# Shaping a minibinder against a GreA/GreB domain

The target is a Spongiibacteraceae protein containing the C-terminal domain of the GreA/GreB transcription elongation factors. The sequence used may be just one domain of it.

Target sequence: MPINNADDIVVKKSDYKRISQLIITSSLDIRDCLENEMARATVYDDDVYPEDAVCLNSIVDFVDVTTEVKGRVMIVLPVDANVKEMKVSVLSPLGVALIGLRKNATINWIMPGSRVAEIKVVDVSHPNVHVGA

Starting minibinder, 84 residues: SSPFDLSVEEWKELAKMFLKKGKEQGTDGLEALVFLFYWLGASDERYLRLMKVARRLQKKFKNGELSDEEQEEIFAKEAVKIFQ

Here is the predicted structure of the unmutated complex.
Amino acid sequence: MPINNADDIVVKKSDYKRISQLIITSSLDIRDCLENEMARATVYDDDVYPEDAVCLNSIVDFVDVTTEVKGRVMIVLPVDANVKEMKVSVLSPLGVALIGLRKNATINWIMPGSRVAEIKVVDVSHPNVHVGA
Amino acid sequence: SSPFDLSVEEWKELAKMFLKKGKEQGTDGLEALVFLFYWLGASDERYLRLMKVARRLQKKFKNGELSDEEQEEIFAKEAVKIFQ
């Protein structure tokens, strides 16, 4: 569960529509956290969305500040999730934690067993989505 | 499809990767792998069950009771049971 979310997330308008549809149809416990974040999001038109912000299909480099363990994932729709390709659902805990954060932002998250994780966005990149379907 | 629909061999390859990285960093590799699966959406129950396995195996490894390959194999078989 997220804690200490000081800044509103920034969401691309097209992503806002897609994620809102997912929230409506989801039965996952995590949906309430994402719904709350979306309710206070700053929504940008797609052409002016910040390049350093995490959106659908972003590749995100992150670090667990506490353990210094690093990771790299792509945030995707649930249907496209695949652990072997490091594609994580936007409805997963990590997807909920990262979506709409900007480079250098952090989020605190309560893990099972009451441990607190601090996740920092180190870099965000956007693969060329004009190629292929 | 579920991100947790992995074979024993796939779990074993992940365990091998994380154990190697853990040795290089001086960290508990199997615990890091279980932590990752929470973030991918594993339930609290599955996370806690698999973390217990990871900790037991790493304790036995540190005591010289298991080889690297035995650690990987046992972890993978338990992970498949927990996530099936």
């Amino acid at each position: 569960m997220p804690i200490n979310n000081a800044d509103d997330i920034v969401v691309k308008k097209s992503d806002y529509k897609r994620i809102s549809q997912l929230i409506i149809t989801s039965s996952l416990d995590i949906r309430d956290c994402l719904e709350n974040e979306m309710a206070r999001a700053t929504v940008y038109d797609d052409d002016v969305y910040p390049e350093d912000a995490v959106c659908l299909n972003s590749i995100v480099d992150f670090v667990d500040v506490t353990t210094e363990v690093k990771g790299r994932v792509m945030i995707v729709l649930p249907v496209d999730a695949n652990v072997k390709e490091m594609k994580v659902s936007v409805l997963s805990p990590l997807g909920v934690a990262l979506i709409g954060l900007r480079k250098n932002a952090t989020i605190n998250w309560i893990m099972p067993g009451s441990r607190v994780a601090e996740i920092k966005v180190v870099d965000v990149s956007h693969p060329n989505v004009h190629v292929g379907a | 499809s579920s991100p947790f629909d992995l074979s024993v061999e796939e779990w074993k390859e992940l365990a091998k990767m994380f154990l190697k990285k853990g040795k290089e960093q001086g960290t508990d590799g199997l615990e890091a792998l279980v932590f990752l699966f929470y973030w991918l959406g594993a339930s609290d129950e599955r996370y806690l069950r698999l973390m217990k396995v990871a900790r037991r195996l790493q304790k036995k490894f540190k005591n010289g009771e298991l080889s690297d390959e035995e650690q990987e194999e046992i972890f993978a078989k338990e992970a498949v049971k927990i996530f099936q």

The site on the target includes strand residues Val69, Lys70, Met86, Val88, Trp109 through Pro112 and Ile119, along with helical residues Val83, Lys84, Pro93 and Leu94.

All structures here, and all gains, losses and neutral results, are computed rather than measured. Each candidate is made from the best design so far and compared with it. Substitutions are always in the binder, which begins without a reliable predicted position on the target.

## Helix 2 and its neighbours

The first candidate carries Tyr47Lys in helix 3, where no contacts can yet be assigned. It is predicted to impair binding and is dropped. Neither version docks convincingly, so contacts cannot explain the difference.

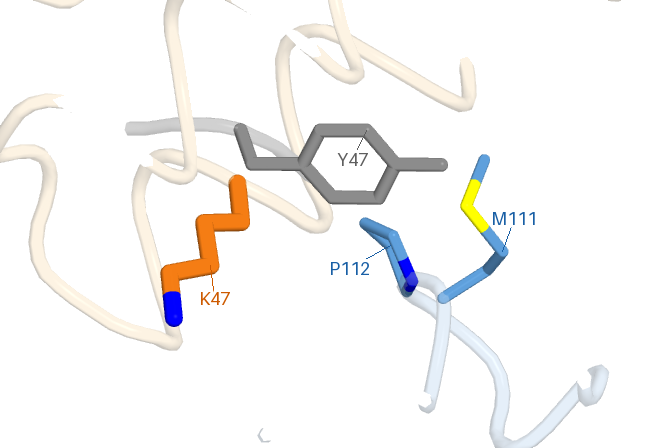
Binder Tyr47Lys is shown with target Met111 and Pro112, with the old side chain gray, the new one orange and target residues blue. In every panel, a dashed line is a polar contact in that particular model; some don't hold up in repeat predictions, and the text doesn't count them.

Thr27Val replaces a hydroxyl with a methyl in the loop before helix 2, again with no known partner. Predicted binding is essentially unchanged and the placement remains uncertain, so the starting design stays.

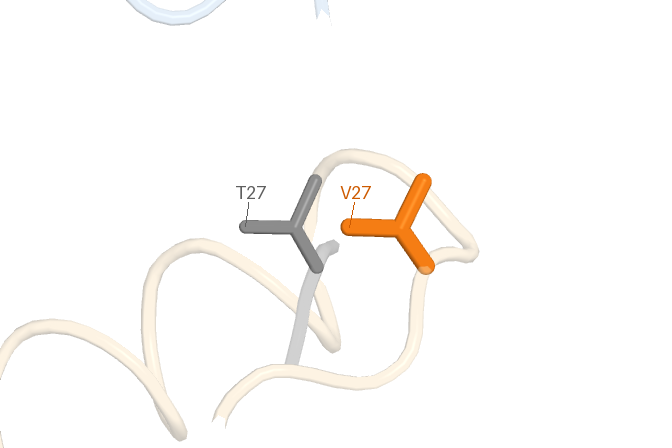
Binder Thr27Val is shown, with no target residue near enough to draw.

Trp39Phe puts a smaller aromatic ring in helix 2, replacing a tryptophan whose contacts are likewise unknown. It is predicted to strengthen binding greatly and is carried forward. The binder now has a defined position, with Phe39 against target Leu94, Trp109 and Ile119 and its backbone hydrogen-bonded to that of Leu94. A phenyl ring probably fits this hydrophobic pocket where the larger indole does not.

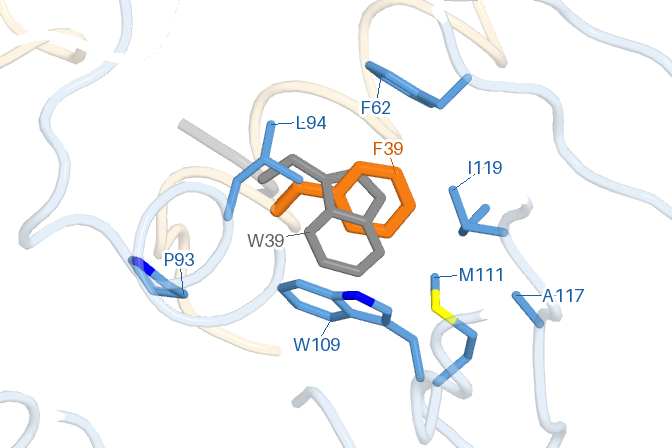
Binder Trp39Phe is shown among target residues including Leu94, Trp109, Met111 and Ile119.

## The surface around the pocket

The next candidate combines Gln25Gly, Leu40Ser and Asp44Pro. Gln25 hydrogen-bonds to the backbone of target Lys70, Leu40 rests on target Val88, and Asp44 meets target Pro112. This is a much poorer predicted binder, with no dependable docking, and is discarded. Lost contacts may contribute, as may placing glycine and proline in helices.

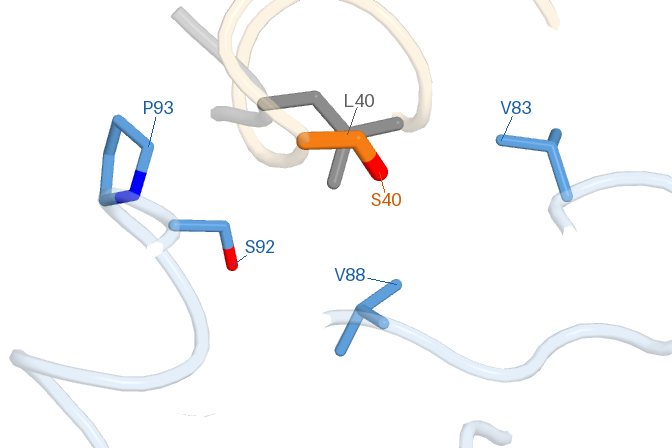
Binder Leu40Ser is shown with target Val83, Val88, Ser92 and Pro93.

Gln25Met, Thr27Gly and Tyr38Ser alter the residues touching, respectively, target Lys70, target Val69 and the target patch of Trp109, Met111 and Pro112. Together they are expected to reduce affinity sharply and are not kept. The binder's position becomes uncertain, plausibly because it gives up both a hydrogen-bonding amide and a broad aromatic surface.

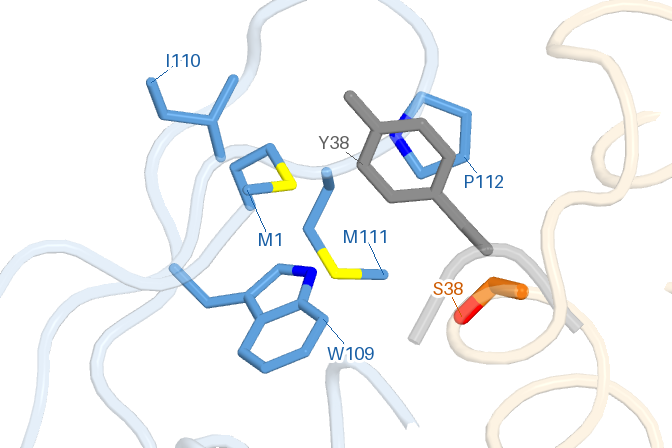
Binder Tyr38Ser is shown with target Trp109, Ile110, Met111 and Pro112.

Met17Lys, Phe35Asn and Leu48Glu come next. Met17 grazes target Lys84, Phe35 lies on target Met111, and Leu48 touches target Pro112. The trio is predicted to improve binding and gives the best design so far. Lys17 and Glu48 keep their predecessors' contacts, while Asn35 only brushes target Met111, which binder Phe39 now reaches. Phe39 may be settling further into its pocket, but no single substitution can be credited.

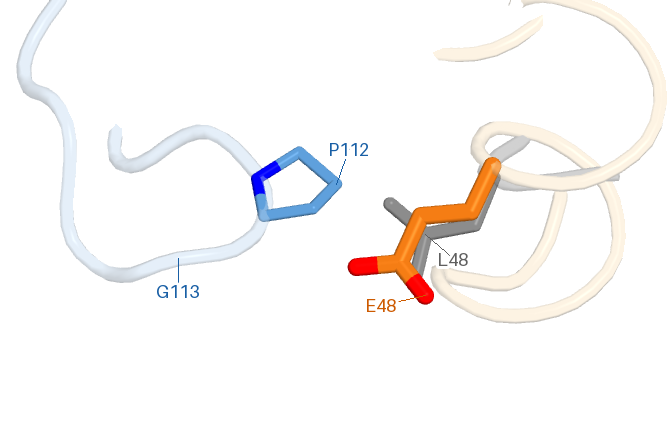
Binder Leu48Glu is shown with target Pro112 and Gly113.

Lys21Met changes a helix 1 residue with no consistent target contact. Expected affinity is about the same, so lysine stays. Methionine finds no steady partner either, and a new contact between binder Phe39 and target Phe62 brings no evident benefit.

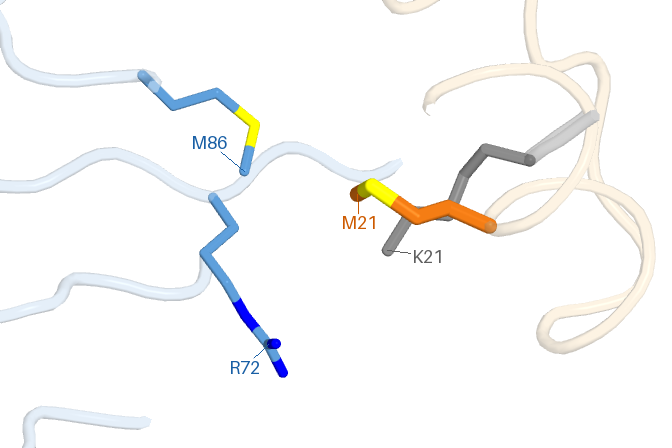
Binder Lys21Met is shown with target Arg72 and Met86.

Another candidate joins Leu6Ile, Tyr38Phe and Tyr47Phe. Leu6 touches target Val83, and both tyrosines cover target Met111 and Pro112. Tyr38 also meets target Trp109 and hydrogen-bonds to the backbone of target Ile110. The set is predicted to weaken binding severely and is rejected. No reliable complex emerges. Phenylalanine cannot make that hydrogen bond, which offers one explanation, although the other two changes may matter as well.

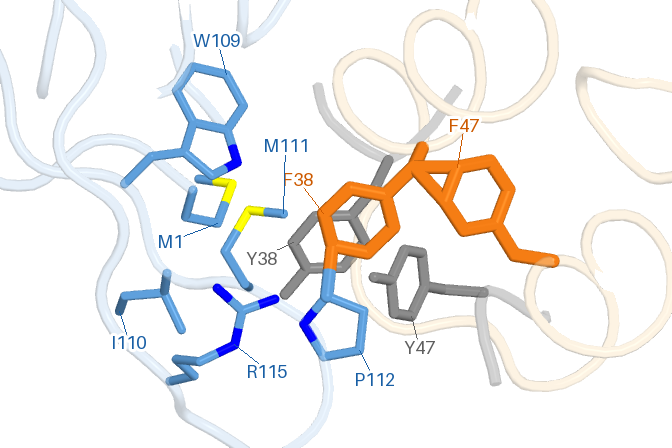
Binder Tyr38Phe and Tyr47Phe are shown with target Trp109 through Pro112 and Arg115.

Phe61Tyr adds a hydroxyl to a helix 3 residue that has no lasting contact with the target. Its predicted effect is neutral, and it is not adopted. The tyrosine also stays out of contact, which probably explains the result.

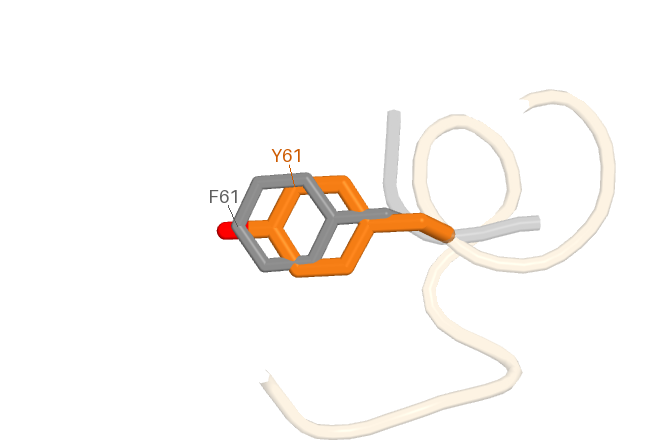
Binder Phe61Tyr is shown, with no target residue within drawing range.

## The pocket and its flanking patches

Phe18Tyr, Phe39Asn and Glu48Thr change the residues on target Met86, in the pocket and on target Pro112, respectively. They are expected to reduce affinity greatly and are set aside. The binder no longer docks clearly. Losing the ring from the pocket is a likely cause, though this candidate does not isolate it.

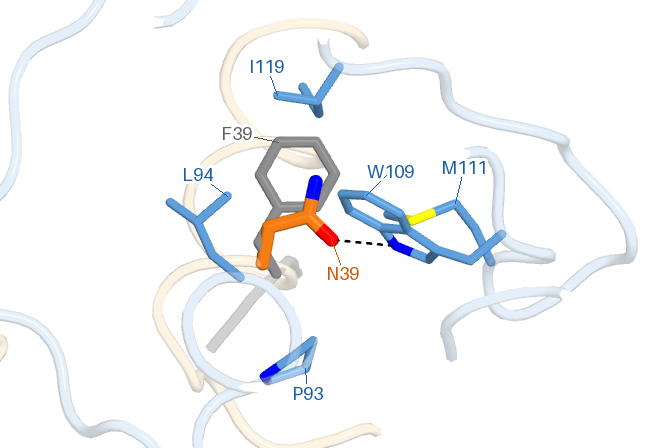
Binder Phe39Asn is shown with target Pro93, Leu94, Trp109, Met111 and Ile119.

Leu6Lys, Leu14Trp and Phe18Met lie toward the binder's N-terminus. Leu6 rests on target Val83, Leu14 skims target Val83 and Lys84, and Phe18 contacts target Met86. The result is a far poorer predicted binder with no trustworthy placement, and it is dropped. Added charge, extra bulk and a lost ring could each disturb the fit to this partly hydrophobic patch.

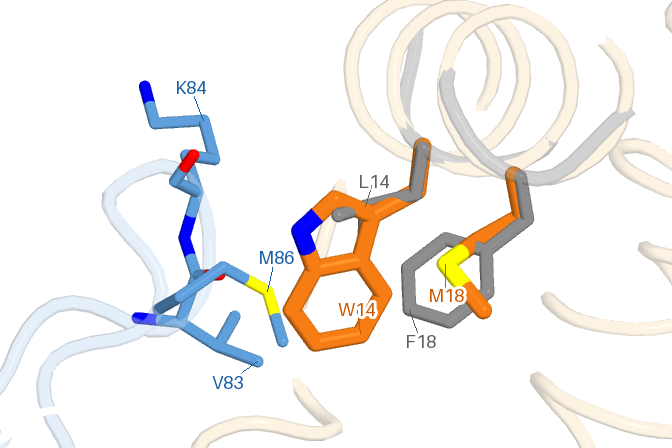
Binder Leu14Trp and Phe18Met are overlaid on the earlier design's pose beside target Val83, Lys84 and Met86.

Leu36Tyr, Leu40Pro and Glu48Gln replace partners of target Met86, Val88 and Pro112, in that order. They are predicted to impair binding heavily and are not retained. Docking is again unresolved. Proline may distort helix 2, and tyrosine may be too large for the leucine's space.

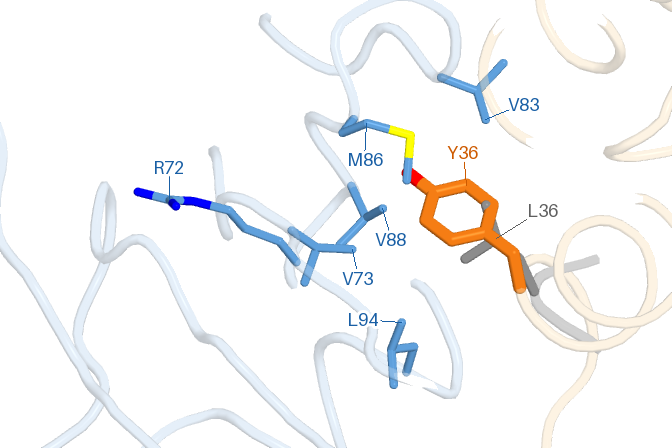
Binder Leu36Tyr is overlaid on the earlier design's pose near target Val73, Met86, Val88 and Leu94.

Phe39Tyr, Leu40Thr and Tyr47Ile affect the pocket ring, the contact with target Val88, and the cover over target Met111 and Pro112. This candidate is predicted to weaken binding greatly and is discarded. It has no well-defined position, perhaps because it brings hydroxyls to nonpolar surfaces while removing an aromatic contact.

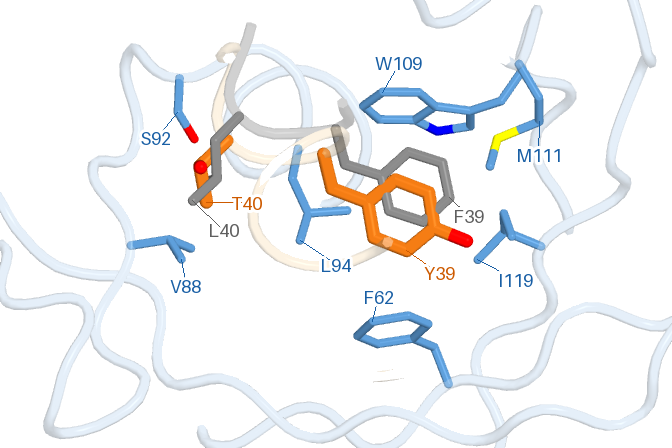
Binder Phe39Tyr and Leu40Thr are shown with target residues including Val88, Leu94, Trp109 and Ile119.

Tyr38Trp, Asp44Ile and Tyr47Ile all replace residues touching target Pro112, including the tyrosine bonded to the backbone of target Ile110. They are expected to reduce affinity substantially and are left behind. Trp38 contacts target Pro93, Trp109, Met111 and Pro112 but lacks the hydrogen bond, and neither isoleucine holds a steady contact. The binder shifts, gaining N-terminal contacts with target Ala81 and Val83 while losing contacts with target Val69 and Met86. The new arrangement apparently does not compensate for what is lost.

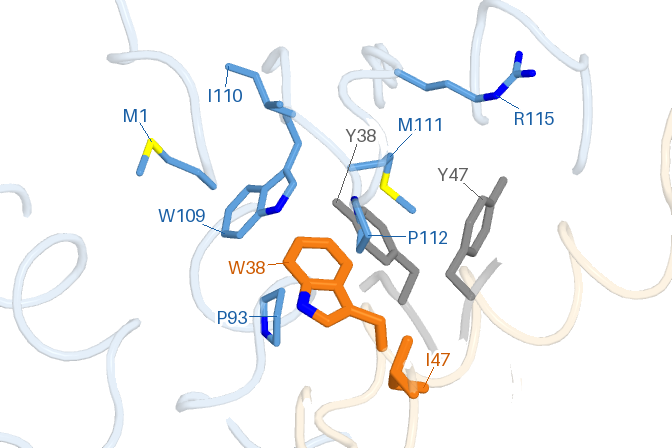
Binder Tyr38Trp and Tyr47Ile are shown with target Pro93 and Trp109 through Pro112.

Phe39Asn now appears alone, replacing the ring that touches target Leu94, Trp109, Met111 and Ile119. It is predicted to impair binding greatly, so phenylalanine stays. Asn39 keeps the backbone hydrogen bond to target Leu94 but packs only against target Trp109. Binder Tyr38 also loses target Trp109 and Ile110, and binder Glu48 loses target Pro112. The backbone bond seems insufficient by itself: the ring probably both fills the pocket and positions its neighbours.

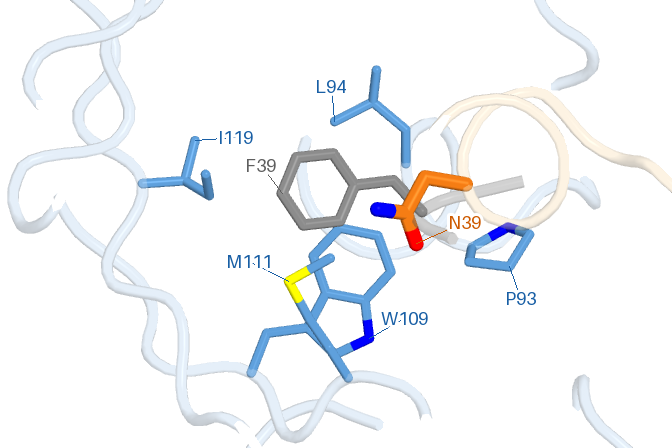
Binder Phe39Asn is shown amid target Pro93, Leu94, Trp109, Met111 and Ile119.

## Facing target Met86 and Val69

Lys17Phe, Ala32Met and Phe37Leu form the next candidate. Lys17 lightly touches target Lys84, Ala32 just reaches target Val69, and Phe37 lies against target Val83. The combination is expected to enhance affinity and is carried forward. Phe17 now rests on target Met86 and Met32 on target Val69, while Leu37 has no steady contact. Fuller hydrophobic packing probably outweighs the lost contact, although the individual contributions are unknown.

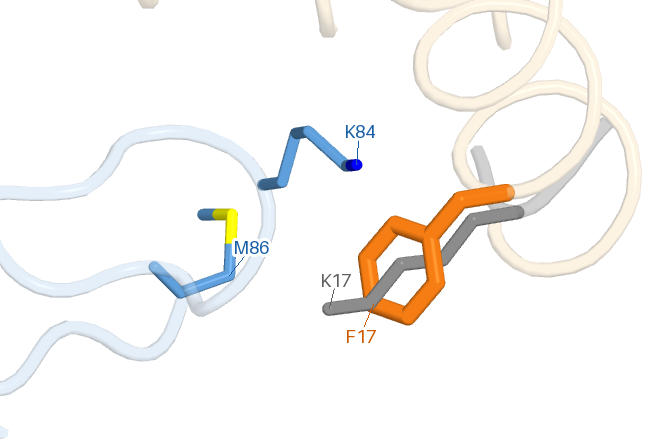
Binder Lys17Phe is shown with target Lys84 and Met86.

Phe17Thr, Met32Trp and Phe39Tyr change those partners of target Met86 and Val69, along with the pocket ring. This is a much poorer predicted binder and is not kept. Thr17 loses steady contact, Trp32 spreads over target Phe62, Val69 and Gly71, and Tyr39 retains the phenylalanine's contacts. The cost may come from lost packing, a crowded tryptophan or a hydroxyl buried in a nonpolar pocket.

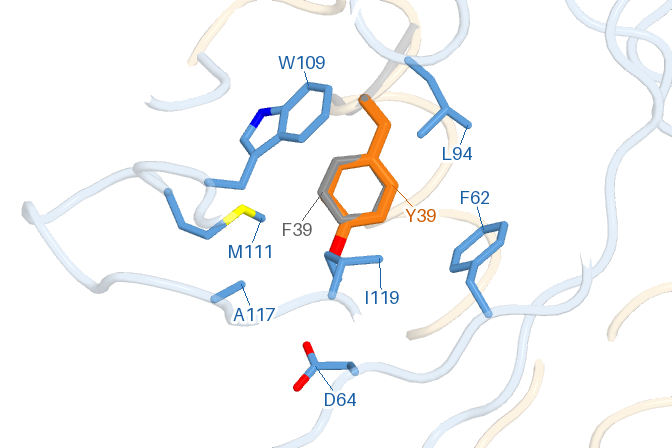
Binder Phe39Tyr is shown with target residues including Phe62, Asp64, Leu94, Trp109 and Ile119.

## The whole interface

The best design overall is the one that introduces Lys17Phe, Ala32Met and Phe37Leu. Relative to the start it carries Met17Phe, Ala32Met, Phe35Asn, Phe37Leu, Trp39Phe and Leu48Glu, and it is a far better predicted binder with a confidently modelled interface.

Final sequence: SSPFDLSVEEWKELAKFFLKKGKEQGTDGLEMLVNLLYFLGASDERYERLMKVARRLQKKFKNGELSDEEQEEIFAKEAVKIFQ

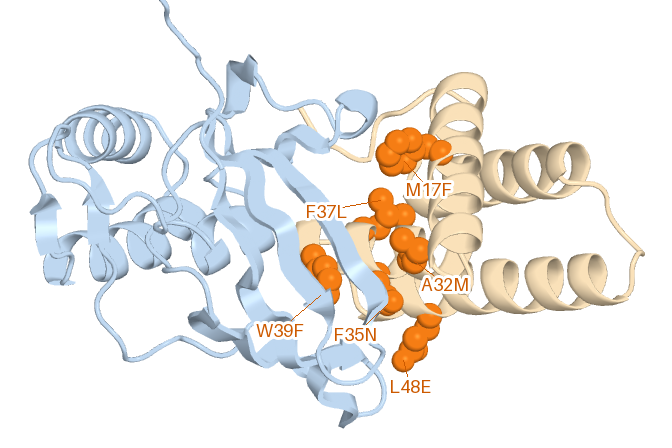
The final complex is shown with the target pale blue, the binder pale orange and side chains that differ from the start as orange spheres.

The predictions most clearly favor phenylalanine at binder position 39, filling the pocket of target Leu94, Trp109, Met111 and Ile119 while bonding backbone to backbone with Leu94. Single substitutions place it well ahead of both tryptophan and asparagine. Tyrosine appears there only in combinations, both with much weaker predicted binding.

Around that anchor, the evidence comes mostly from grouped substitutions and is less certain. The predictions favor binder Tyr38 and Tyr47 over target Met111 and Pro112. They also favor hydrophobic partners on the flanks: binder Phe17, Phe18 and Leu36 for target Met86, binder Met32 for target Val69, binder Leu40 for target Val88, and binder Leu6 and Leu14 for target Val83. Polar residues complete the modelled interface, with binder Gln25 hydrogen-bonding to the backbone of target Lys70, binder Glu13 forming a salt bridge with target Lys84, and binder Asp44 and Glu48 bordering target Pro112.

The same predictions argue against a polar or oversized residue in the pocket, against replacing the two interface tyrosines, and against putting glycine or proline in the contacting helices.